# Fitting an antibody to the KaiA C-terminal domain

The starting design is an antibody Fv modelled against a largely helical face of the C-terminal domain of KaiA, a circadian clock protein from Synechocystis sp. Every structure and binding outcome here is predicted, and none has been measured.

Target: KPSHFYRNFSPQEKQEYLEDLSSQYREIILSYFSDEGTVNDLLDQFVNQAFFADLAISQILEIHMELMDEFSQHLKLEGRSEEVLLDYRLVLIDILAHLGEMYRRSIPR

Starting design: VH: EVQLVESGGGLVQPGRSLRLSCAASGFSFRLRSMNWVRQAPGKGLEWVSGISAFEGETSYADSVQGRFTISRDNGKNSLYLQMNSLRAEDTALYFCAKGLGVNVPNSGWDVWGQGTMVTVSS VL: QSELTQPRSVSGSPGQSVTISCTGSSSKLGDGYYVHWYQQHPGKAPKLLISGNNRRPSGVPDRFSGSKSGNTASLTISGLQAEDEADYYCQSTNKDSPDSVFGTGTDVTVL

Predicted complex (target, then binder):
Amino acid sequence: KPSHFYRNFSPQEKQEYLEDLSSQYREIILSYFSDEGTVNDLLDQFVNQAFFADLAISQILEIHMELMDEFSQHLKLEGRSEEVLLDYRLVLIDILAHLGEMYRRSIPR
Amino acid sequence: EVQLVESGGGLVQPGRSLRLSCAASGFSFRLRSMNWVRQAPGKGLEWVSGISAFEGETSYADSVQGRFTISRDNGKNSLYLQMNSLRAEDTALYFCAKGLGVNVPNSGWDVWGQGTMVTVSS
Amino acid sequence: QSELTQPRSVSGSPGQSVTISCTGSSSKLGDGYYVHWYQQHPGKAPKLLISGNNRRPSGVPDRFSGSKSGNTASLTISGLQAEDEADYYCQSTNKDSPDSVFGTGTDVTVL
Repeated sequence: KPSHFYRNFSPQEKQEYLEDLSSQYREIILSYFSDEGTVNDLLDQFVNQAFFADLAISQILEIHMELMDEFSQHLKLEGRSEEVLLDYRLVLIDILAHLGEMYRRSIPR
Repeated sequence: EVQLVESGGGLVQPGRSLRLSCAASGFSFRLRSMNWVRQAPGKGLEWVSGISAFEGETSYADSVQGRFTISRDNGKNSLYLQMNSLRAEDTALYFCAKGLGVNVPNSGWDVWGQGTMVTVSS
Repeated sequence: QSELTQPRSVSGSPGQSVTISCTGSSSKLGDGYYVHWYQQHPGKAPKLLISGNNRRPSGVPDRFSGSKSGNTASLTISGLQAEDEADYYCQSTNKDSPDSVFGTGTDVTVL
């Protein structure tokens, strides 16, 4: 179903898809270390959308880095430590691990 | 501007058929799940049917299974509901609604039309 | 039909908080499901207030909050305003399919 792959979306569709994923990624970051307990559902949703669209891993890294740049600017303006940005790399690792497991399970046995 | 416009409602006799349409604009239609929801006069919301993004996996409420068929035409940005064997209890205002997430069947529905009225009466 | 139960009505004075419950079986509100909340003013289409148990879409005031624990979801409206007088519906969606069910609805009155 190549039409379902991100690389085959129209420019408008790509924009909407990336905006939605970026919004989800932001919510994952903000929730990851909180007491709310909903982050696994957000992770699953993000990973499923990326996997079934065959989204390049480099695009996920770009989403992460763009958000870290944004958070860095906000933290600087508020006079707060940027050390938390290092912890957010754990979120990226978790997402990549979930994706890797999905690819592993998709290999015929 | 994101917009959904329903049409095709009307007054019909029991046992007859109607086809509802929902014209979509302002967003990438084929990437979104779409749903029909109905509301009988003075009553609550009742989900009728849903269809996922792209070529669309369909699902139906028990009350309409076997009588109603949801479909989409991604080339025309249009959602349809074919309603056969209509009953008095199908009388309601029918809304179409778009899923919030791109290719996510389980998100809330952020844009709704204003509805088209279906009245099933002798 | 609806398998999600909500109180028929709740009321509060301006500035107070009200909470609307939404309960159902584990097959409709358990771990495999998300809960969403909608506001509906008379004669209008529903408006999405909360998606995915606790996410506020852009443009929804932060006085609206949602939570889900076990087979119960809750919508809290803090700082109640006259414009919040409306019907409110919970909805559950299956994480893996387009299946959905709405709650019975709650009439919120601002005293």

Numbering runs sequentially along each chain. In the first heavy-chain loop, CDR-H1, S28 hydrogen-bonds to KaiA E16, while R30 and R32 form salt bridges with KaiA E13 and E16, respectively. Heavy-chain L31 and F54 rest against KaiA F9. In CDR-H3, heavy-chain V102 lies on KaiA Y17 and D20, and heavy-chain V104 on KaiA Q45 and Q49. Light-chain R55 pairs with KaiA E27, and light-chain Y34 and K95 meet KaiA D41.

Each variant is compared with its parent, the best design so far.

## The heavy-chain loops and their light-chain neighbours

Problem: Would you expect heavy-chain R30M+E55Y to destabilise the complex?

Solution: Yes, it is likely much less stable, and the parent stays. Heavy-chain R30 pairs with KaiA E13 and hydrogen-bonds to the KaiA S3 backbone, while heavy-chain E55 bonds to KaiA H4. Methionine cannot replace arginine's charge, which may matter, but the variant cannot be placed reliably and neither mutation is isolated.

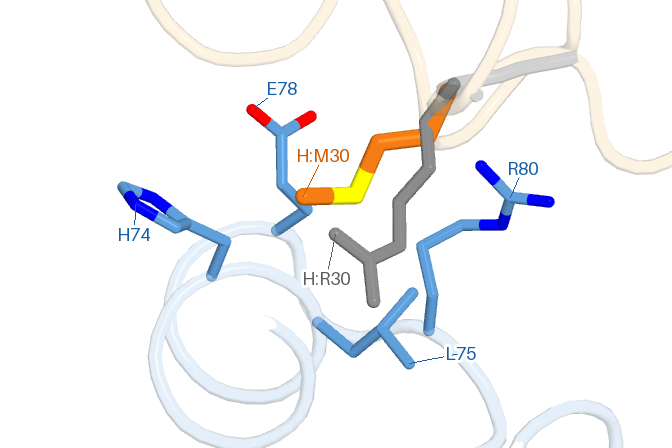
Heavy-chain R30M, with the parent overlaid on the new pose, shows the old side chain in gray, the new in orange and KaiA H74, L75, E78 and R80 in blue. These views use one predicted model apiece and draw its polar contacts as dashes; the text goes by what most predictions agree on, which may be fewer bonds.

Problem: Is binding gained or reduced with heavy-chain S28T+V102I and light-chain K95Y?

Solution: Greatly reduced, by prediction. Light-chain Y95 rests on KaiA N48, giving up the salt bridge to KaiA D41. Heavy-chain T28 and I102 lose backbone hydrogen bonds to KaiA E16 and D20, respectively. The antibody shifts, and heavy-chain R32 loses its salt bridge too, so the cost may be spread across several polar anchors.

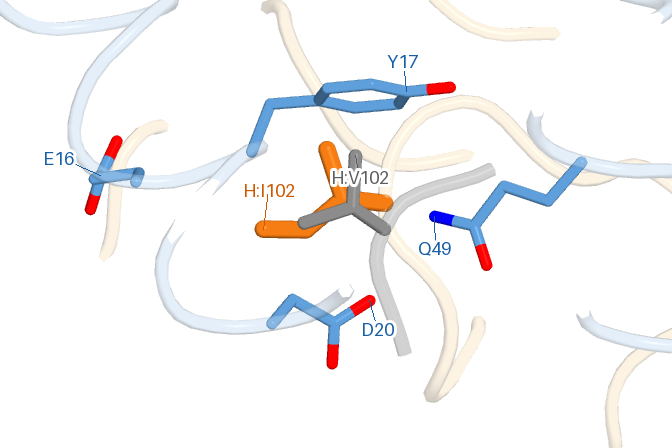
Heavy-chain V102I is shown with KaiA E16, Y17, D20 and Q49.

Problem: Would heavy-chain F27N+G101A+N106H be preferred over the parent for engaging KaiA?

Solution: No, the parent is predicted to bind far better. All three original residues only graze the target. Heavy-chain N27 now meets KaiA Q12 and heavy-chain H106 bonds to KaiA Q45, while the alanine adds little. However, heavy-chain S28 loses its backbone bond to KaiA E16 and light-chain R55 its salt bridge, losses that may outweigh the gains.

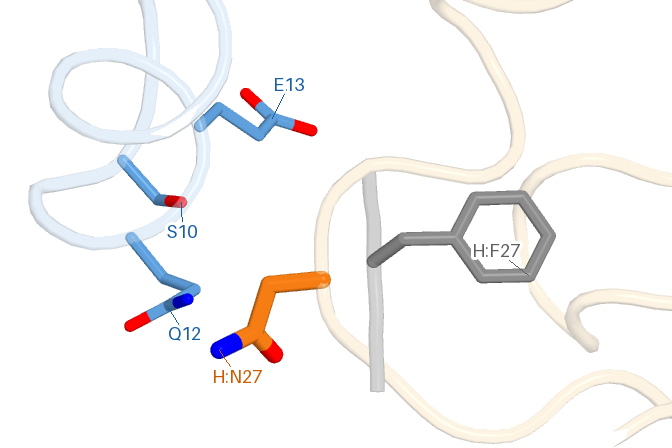
Heavy-chain F27N is shown with KaiA S10, Q12 and E13, the parent overlaid on the new pose.

Problem: Would you expect heavy-chain L31Y+E55L to destabilise the complex?

Solution: Yes, the predicted loss is large. Heavy-chain L31 fits against KaiA F9 and E13, where tyrosine may be too bulky, and leucine cannot reproduce the side-chain hydrogen bonding of heavy-chain E55, the partner of KaiA H4. Without a dependable pose, both explanations remain tentative.

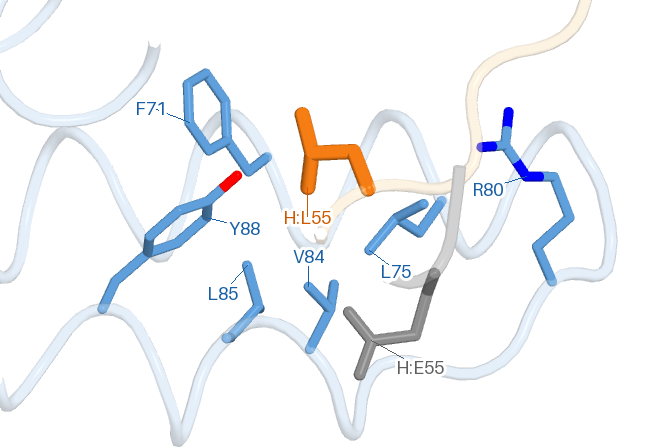
Heavy-chain E55L is shown with KaiA F71, L75, R80, V84, L85 and Y88, the parent overlaid on the new pose.

Problem: Is binding gained or reduced with heavy-chain F54L+V102W and light-chain R55K?

Solution: Reduced, in the model. Heavy-chain L54 keeps KaiA H4 but loses the aromatic partner, KaiA F9. Heavy-chain W102 reaches that ring, yet drops its backbone bond to KaiA D20. Light-chain K55 retains the salt bridge to KaiA E27 without the packing. Tryptophan's wider reach apparently does not make up for these losses.

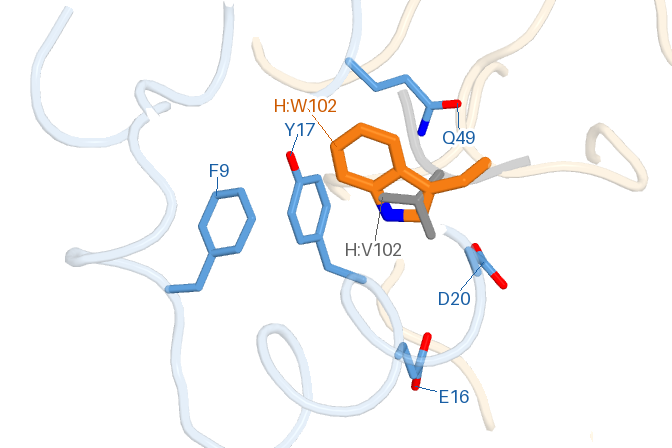
Heavy-chain V102W is shown with KaiA F9, E16, Y17, D20 and Q49.

Problem: Would heavy-chain L31Y with light-chain N54L be preferred over the parent?

Solution: No, predicted binding is far better for the parent. Light-chain N54 only brushes KaiA E36 and T38, whereas heavy-chain L31 sits against KaiA F9 and E13. This second L31Y variant also lacks a reliable pose, which casts suspicion on the tyrosine without isolating it.

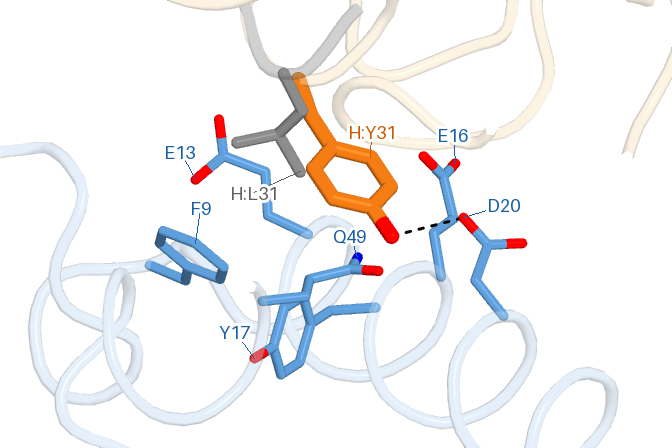
Heavy-chain L31Y is shown with KaiA F9, E13, E16, Y17, D20 and Q49.

## CDR-H3 and the acidic helix

Problem: Would you expect heavy-chain S28T+G99A+G101H to destabilise the complex?

Solution: No, it is likely slightly stabilised, and this variant becomes the parent. Where glycine hardly reaches KaiA D20, heavy-chain H101 hydrogen-bonds to it and also lies against KaiA Q24. Heavy-chain T28 keeps serine's bonds and adds packing against KaiA Q12 and E16. Heavy-chain A99 has no persistent target contact. Any of the three may contribute.

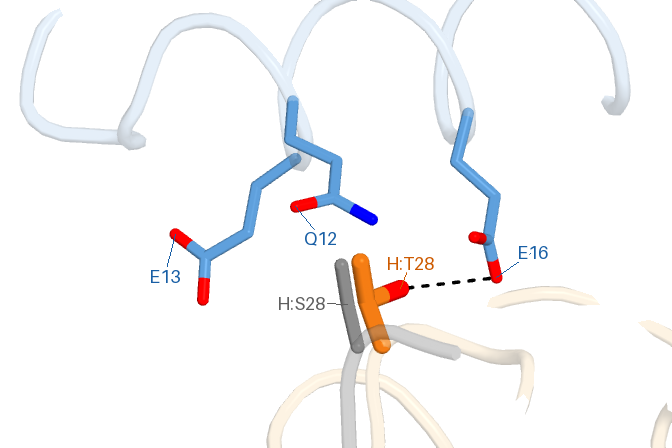
Heavy-chain S28T is shown with KaiA Q12, E13 and E16.

Problem: Is binding gained or reduced with heavy-chain V102Y+V104T?

Solution: Sharply reduced, according to the prediction. Heavy-chain Y102 gains a hydrogen bond to KaiA E16 but stops packing against KaiA D20. Heavy-chain T104 only skims KaiA Q45, and heavy-chain T28 and R30 lose contacts. The larger ring may unsettle the neighbouring loop.

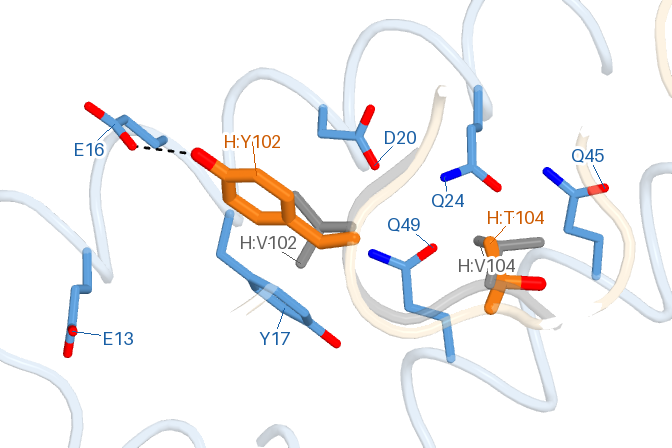
Heavy-chain V102Y+V104T is shown with KaiA E16, Y17, D20, Q45 and Q49.

Problem: Would heavy-chain T28S+A99G+H101N be preferred over the parent?

Solution: No, the parent is expected to bind better. Heavy-chain S28 keeps its bonds to KaiA E16 but lacks threonine's packing. Heavy-chain N101 bonds to KaiA D20 and Q45 while losing KaiA Q24. Heavy-chain V102 and V104 each lose some packing too, suggesting that CDR-H3 sits less snugly.

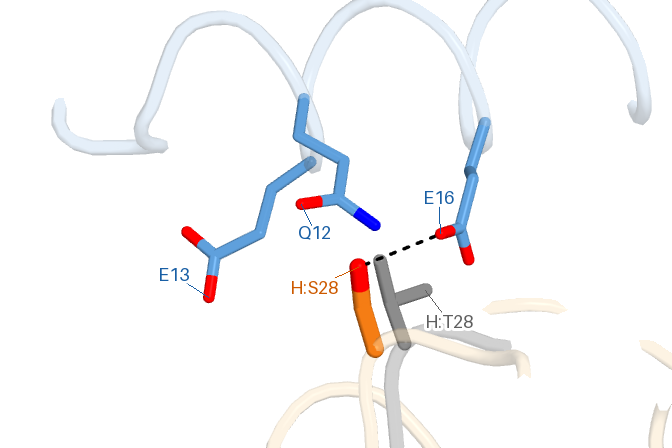
Heavy-chain T28S is shown with KaiA Q12, E13 and E16.

## The light-chain flank and CDR-H1

Problem: Would you expect heavy-chain V102R with light-chain R55N to destabilise the complex?

Solution: Yes, likely severely. In the parent, heavy-chain V102 nestles against KaiA Y17 and D20, and light-chain R55 now lies on KaiA L42. The variant has no trustworthy pose. A long arginine may fit valine's site poorly despite the nearby acids, and the shorter light-chain side chain may also cost contact.

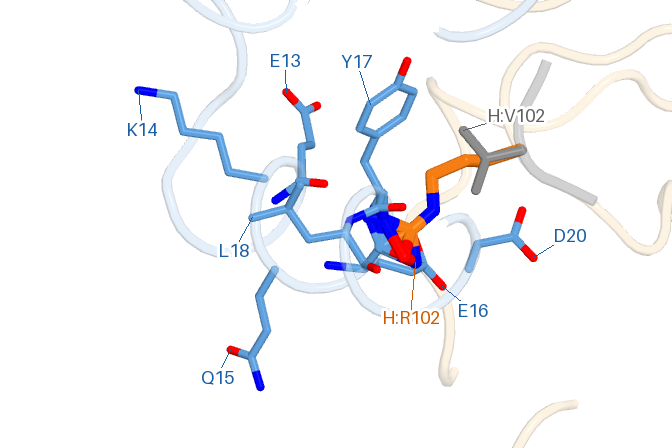
Heavy-chain V102R is shown with KaiA E13, E16, Y17 and D20.

Problem: Is binding gained or reduced with heavy-chain R30Q+R32Y and light-chain Y34S?

Solution: Neither; predicted binding is about unchanged, so the parent stays. Heavy-chain Q30 and Y32 replace the salt bridges to KaiA E13 and E16 with hydrogen bonds. Light-chain S34 lets go of KaiA D41, while heavy-chain N103 gains contact with KaiA Y17. Neutral polar partners seem acceptable to the two glutamates, at least in this combination.

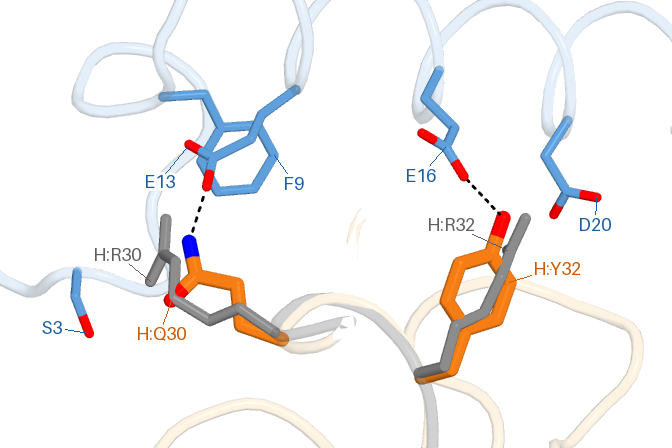
Heavy-chain R30Q+R32Y is shown with KaiA S3, F9, E13, E16 and D20.

Problem: Would light-chain N53K+R55K be preferred over the parent?

Solution: No, the parent binds better in the model. Light-chain N53 scarcely meets KaiA D41, and its replacement bonds to the KaiA G37 backbone. Light-chain K55 keeps KaiA L42 and adds KaiA E27. These local gains do not explain the result, but contacts lost by heavy-chain T28 and R30 might.

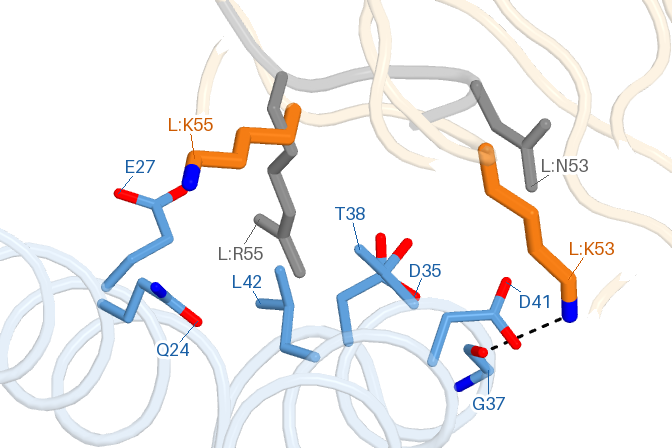
Light-chain N53K+R55K is shown with KaiA E27, G37, D41 and L42.

Problem: Would you expect heavy-chain R30F with light-chain R55A to destabilise the complex?

Solution: Yes, strong destabilisation is predicted. Heavy-chain F30 lies against KaiA F9 and E13, but its ring supplies neither the salt bridge nor the bond to the KaiA S3 backbone. Light-chain A55 loses KaiA L42. Alongside the methionine and glutamine variants, this suggests that heavy-chain position 30 prefers a hydrogen-bond donor.

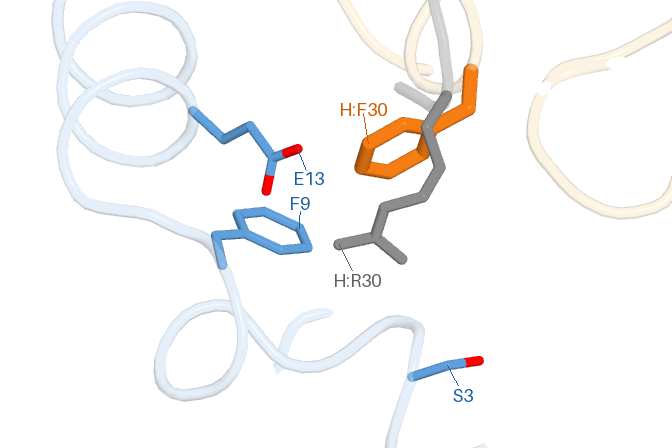
Heavy-chain R30F is shown with KaiA S3, F9 and E13.

## Around KaiA E16, Y17 and D20

Problem: Is binding gained or reduced with heavy-chain T28S+H101N?

Solution: Neither; computed binding is much the same, and the parent is kept. Both positions lose some packing but retain their hydrogen bonds to KaiA E16 and D20. This variant differs from heavy-chain T28S+A99G+H101N only in keeping A99, so the alanine appears useful. Lacking a steady target contact, it may act by restraining the loop.

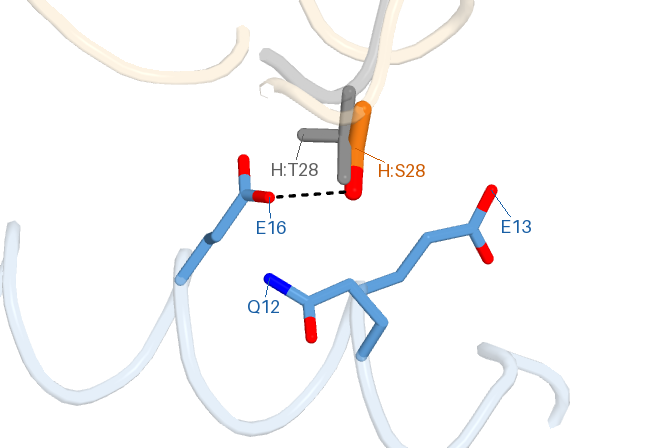
Heavy-chain T28S is shown beside KaiA Q12, E13 and E16.

Problem: Would heavy-chain H101N+V102Y be preferred over the parent?

Solution: No, the parent is predicted to bind far better. Heavy-chain Y102 bonds to the KaiA Y17 backbone but loses valine's backbone bonds to KaiA D20 and Q49. Heavy-chain N101 hardly engages, and light-chain K95 loses its salt bridge. Since H101N is tolerated in the previous variant, the bulky tyrosine is the likelier cause.

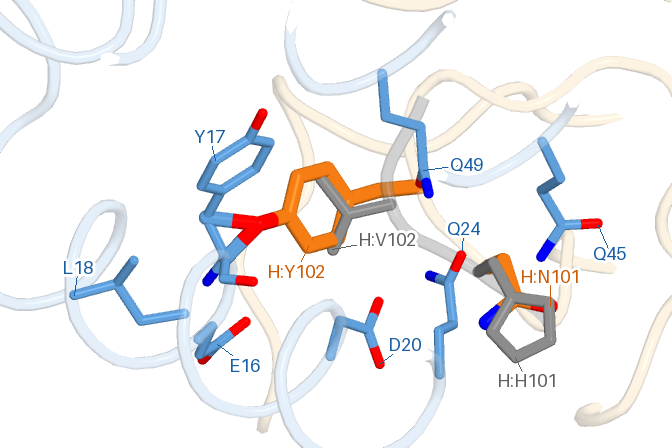
Heavy-chain H101N+V102Y is shown with KaiA E16, Y17, D20, Q24, Q45 and Q49.

Problem: Would you expect heavy-chain T28S+V104S to destabilise the complex?

Solution: No, it is likely stabilised, and this variant becomes the parent. Both serines pack less: heavy-chain S28 keeps its bonds to KaiA E16, while heavy-chain S104 only grazes KaiA Q45 and Q49. The gains appear elsewhere, as heavy-chain L31 and N103 settle against KaiA Y17, the asparagine adding a hydrogen bond. Smaller side chains may let their neighbours fit better.

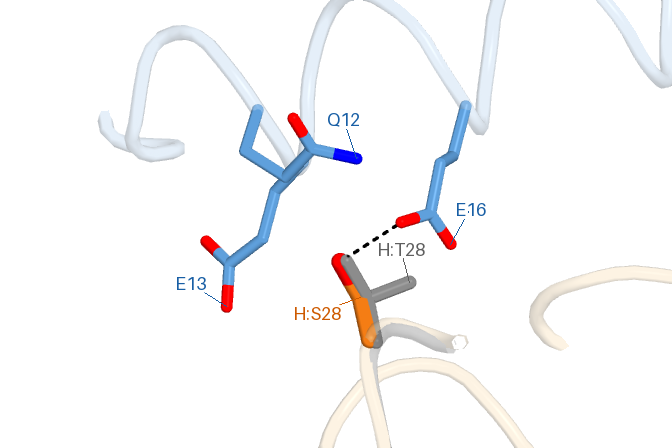
Heavy-chain T28S is drawn with KaiA Q12, E13 and E16.

Problem: Is binding gained or reduced with heavy-chain R32Y+H101R?

Solution: Slightly gained, by prediction, and both mutations are kept. Heavy-chain R32 hardly reaches KaiA E16 in this parent, whereas tyrosine hydrogen-bonds to it. Heavy-chain R101 keeps histidine's packing, forms salt bridges with KaiA D20 and E27, and bonds to KaiA S23. Its length and charge plausibly suit this acidic stretch. Heavy-chain F54 and N103 also gain KaiA F52, though light-chain R55 loses the salt bridge it makes to KaiA E27 in the parent.

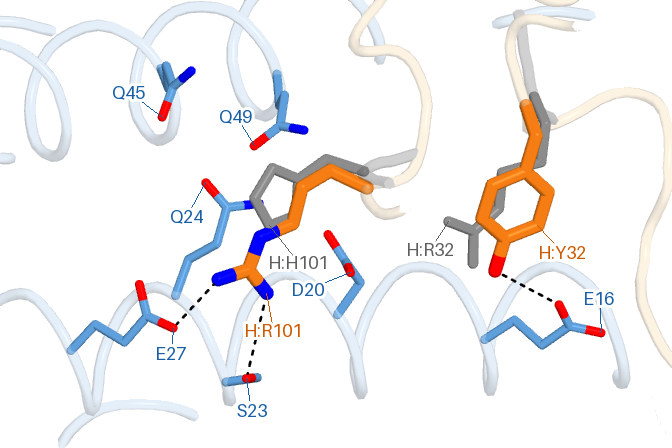
Heavy-chain R32Y+H101R is shown with KaiA E16, D20, S23, Q24 and E27.

## The whole interface

This last variant is the best overall, with a confidently modelled interface and far better predicted binding than the start. It carries heavy-chain R32Y+G99A+G101R+V104S.

Final design: VH: EVQLVESGGGLVQPGRSLRLSCAASGFSFRLYSMNWVRQAPGKGLEWVSGISAFEGETSYADSVQGRFTISRDNGKNSLYLQMNSLRAEDTALYFCAKALRVNSPNSGWDVWGQGTMVTVSS VL: QSELTQPRSVSGSPGQSVTISCTGSSSKLGDGYYVHWYQQHPGKAPKLLISGNNRRPSGVPDRFSGSKSGNTASLTISGLQAEDEADYYCQSTNKDSPDSVFGTGTDVTVL

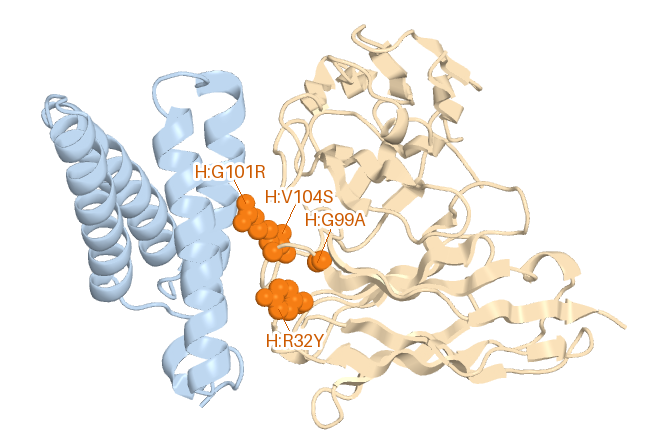
The final complex shows KaiA in pale blue and the antibody in pale orange, with side chains that differ from the start as orange spheres.

The predictions favour polar partners along KaiA's acidic helix: heavy-chain R30 for KaiA E13, heavy-chain S28 and Y32 for KaiA E16, and the long, positive heavy-chain R101 for KaiA D20 and E27. Around KaiA's aromatic F9, Y17 and F52, they favour nonpolar packing from heavy-chain L31, F54 and a compact V102 whose backbone bonds to KaiA D20 and Q49. Small heavy-chain A99 and S104 may help indirectly. The favoured light chain is unchanged, with Y34 and K95 at KaiA D41, and R55 at KaiA T38 and L42.

They disfavour variants that enlarge heavy-chain V102, put tyrosine at heavy-chain 31, place hydrophobic residues at heavy-chain 30 or 55, or replace light-chain R55. Because the mutations come in groups, these preferences are inferences, but the predictions repeatedly favour preserving established contacts over adding new ones at their expense.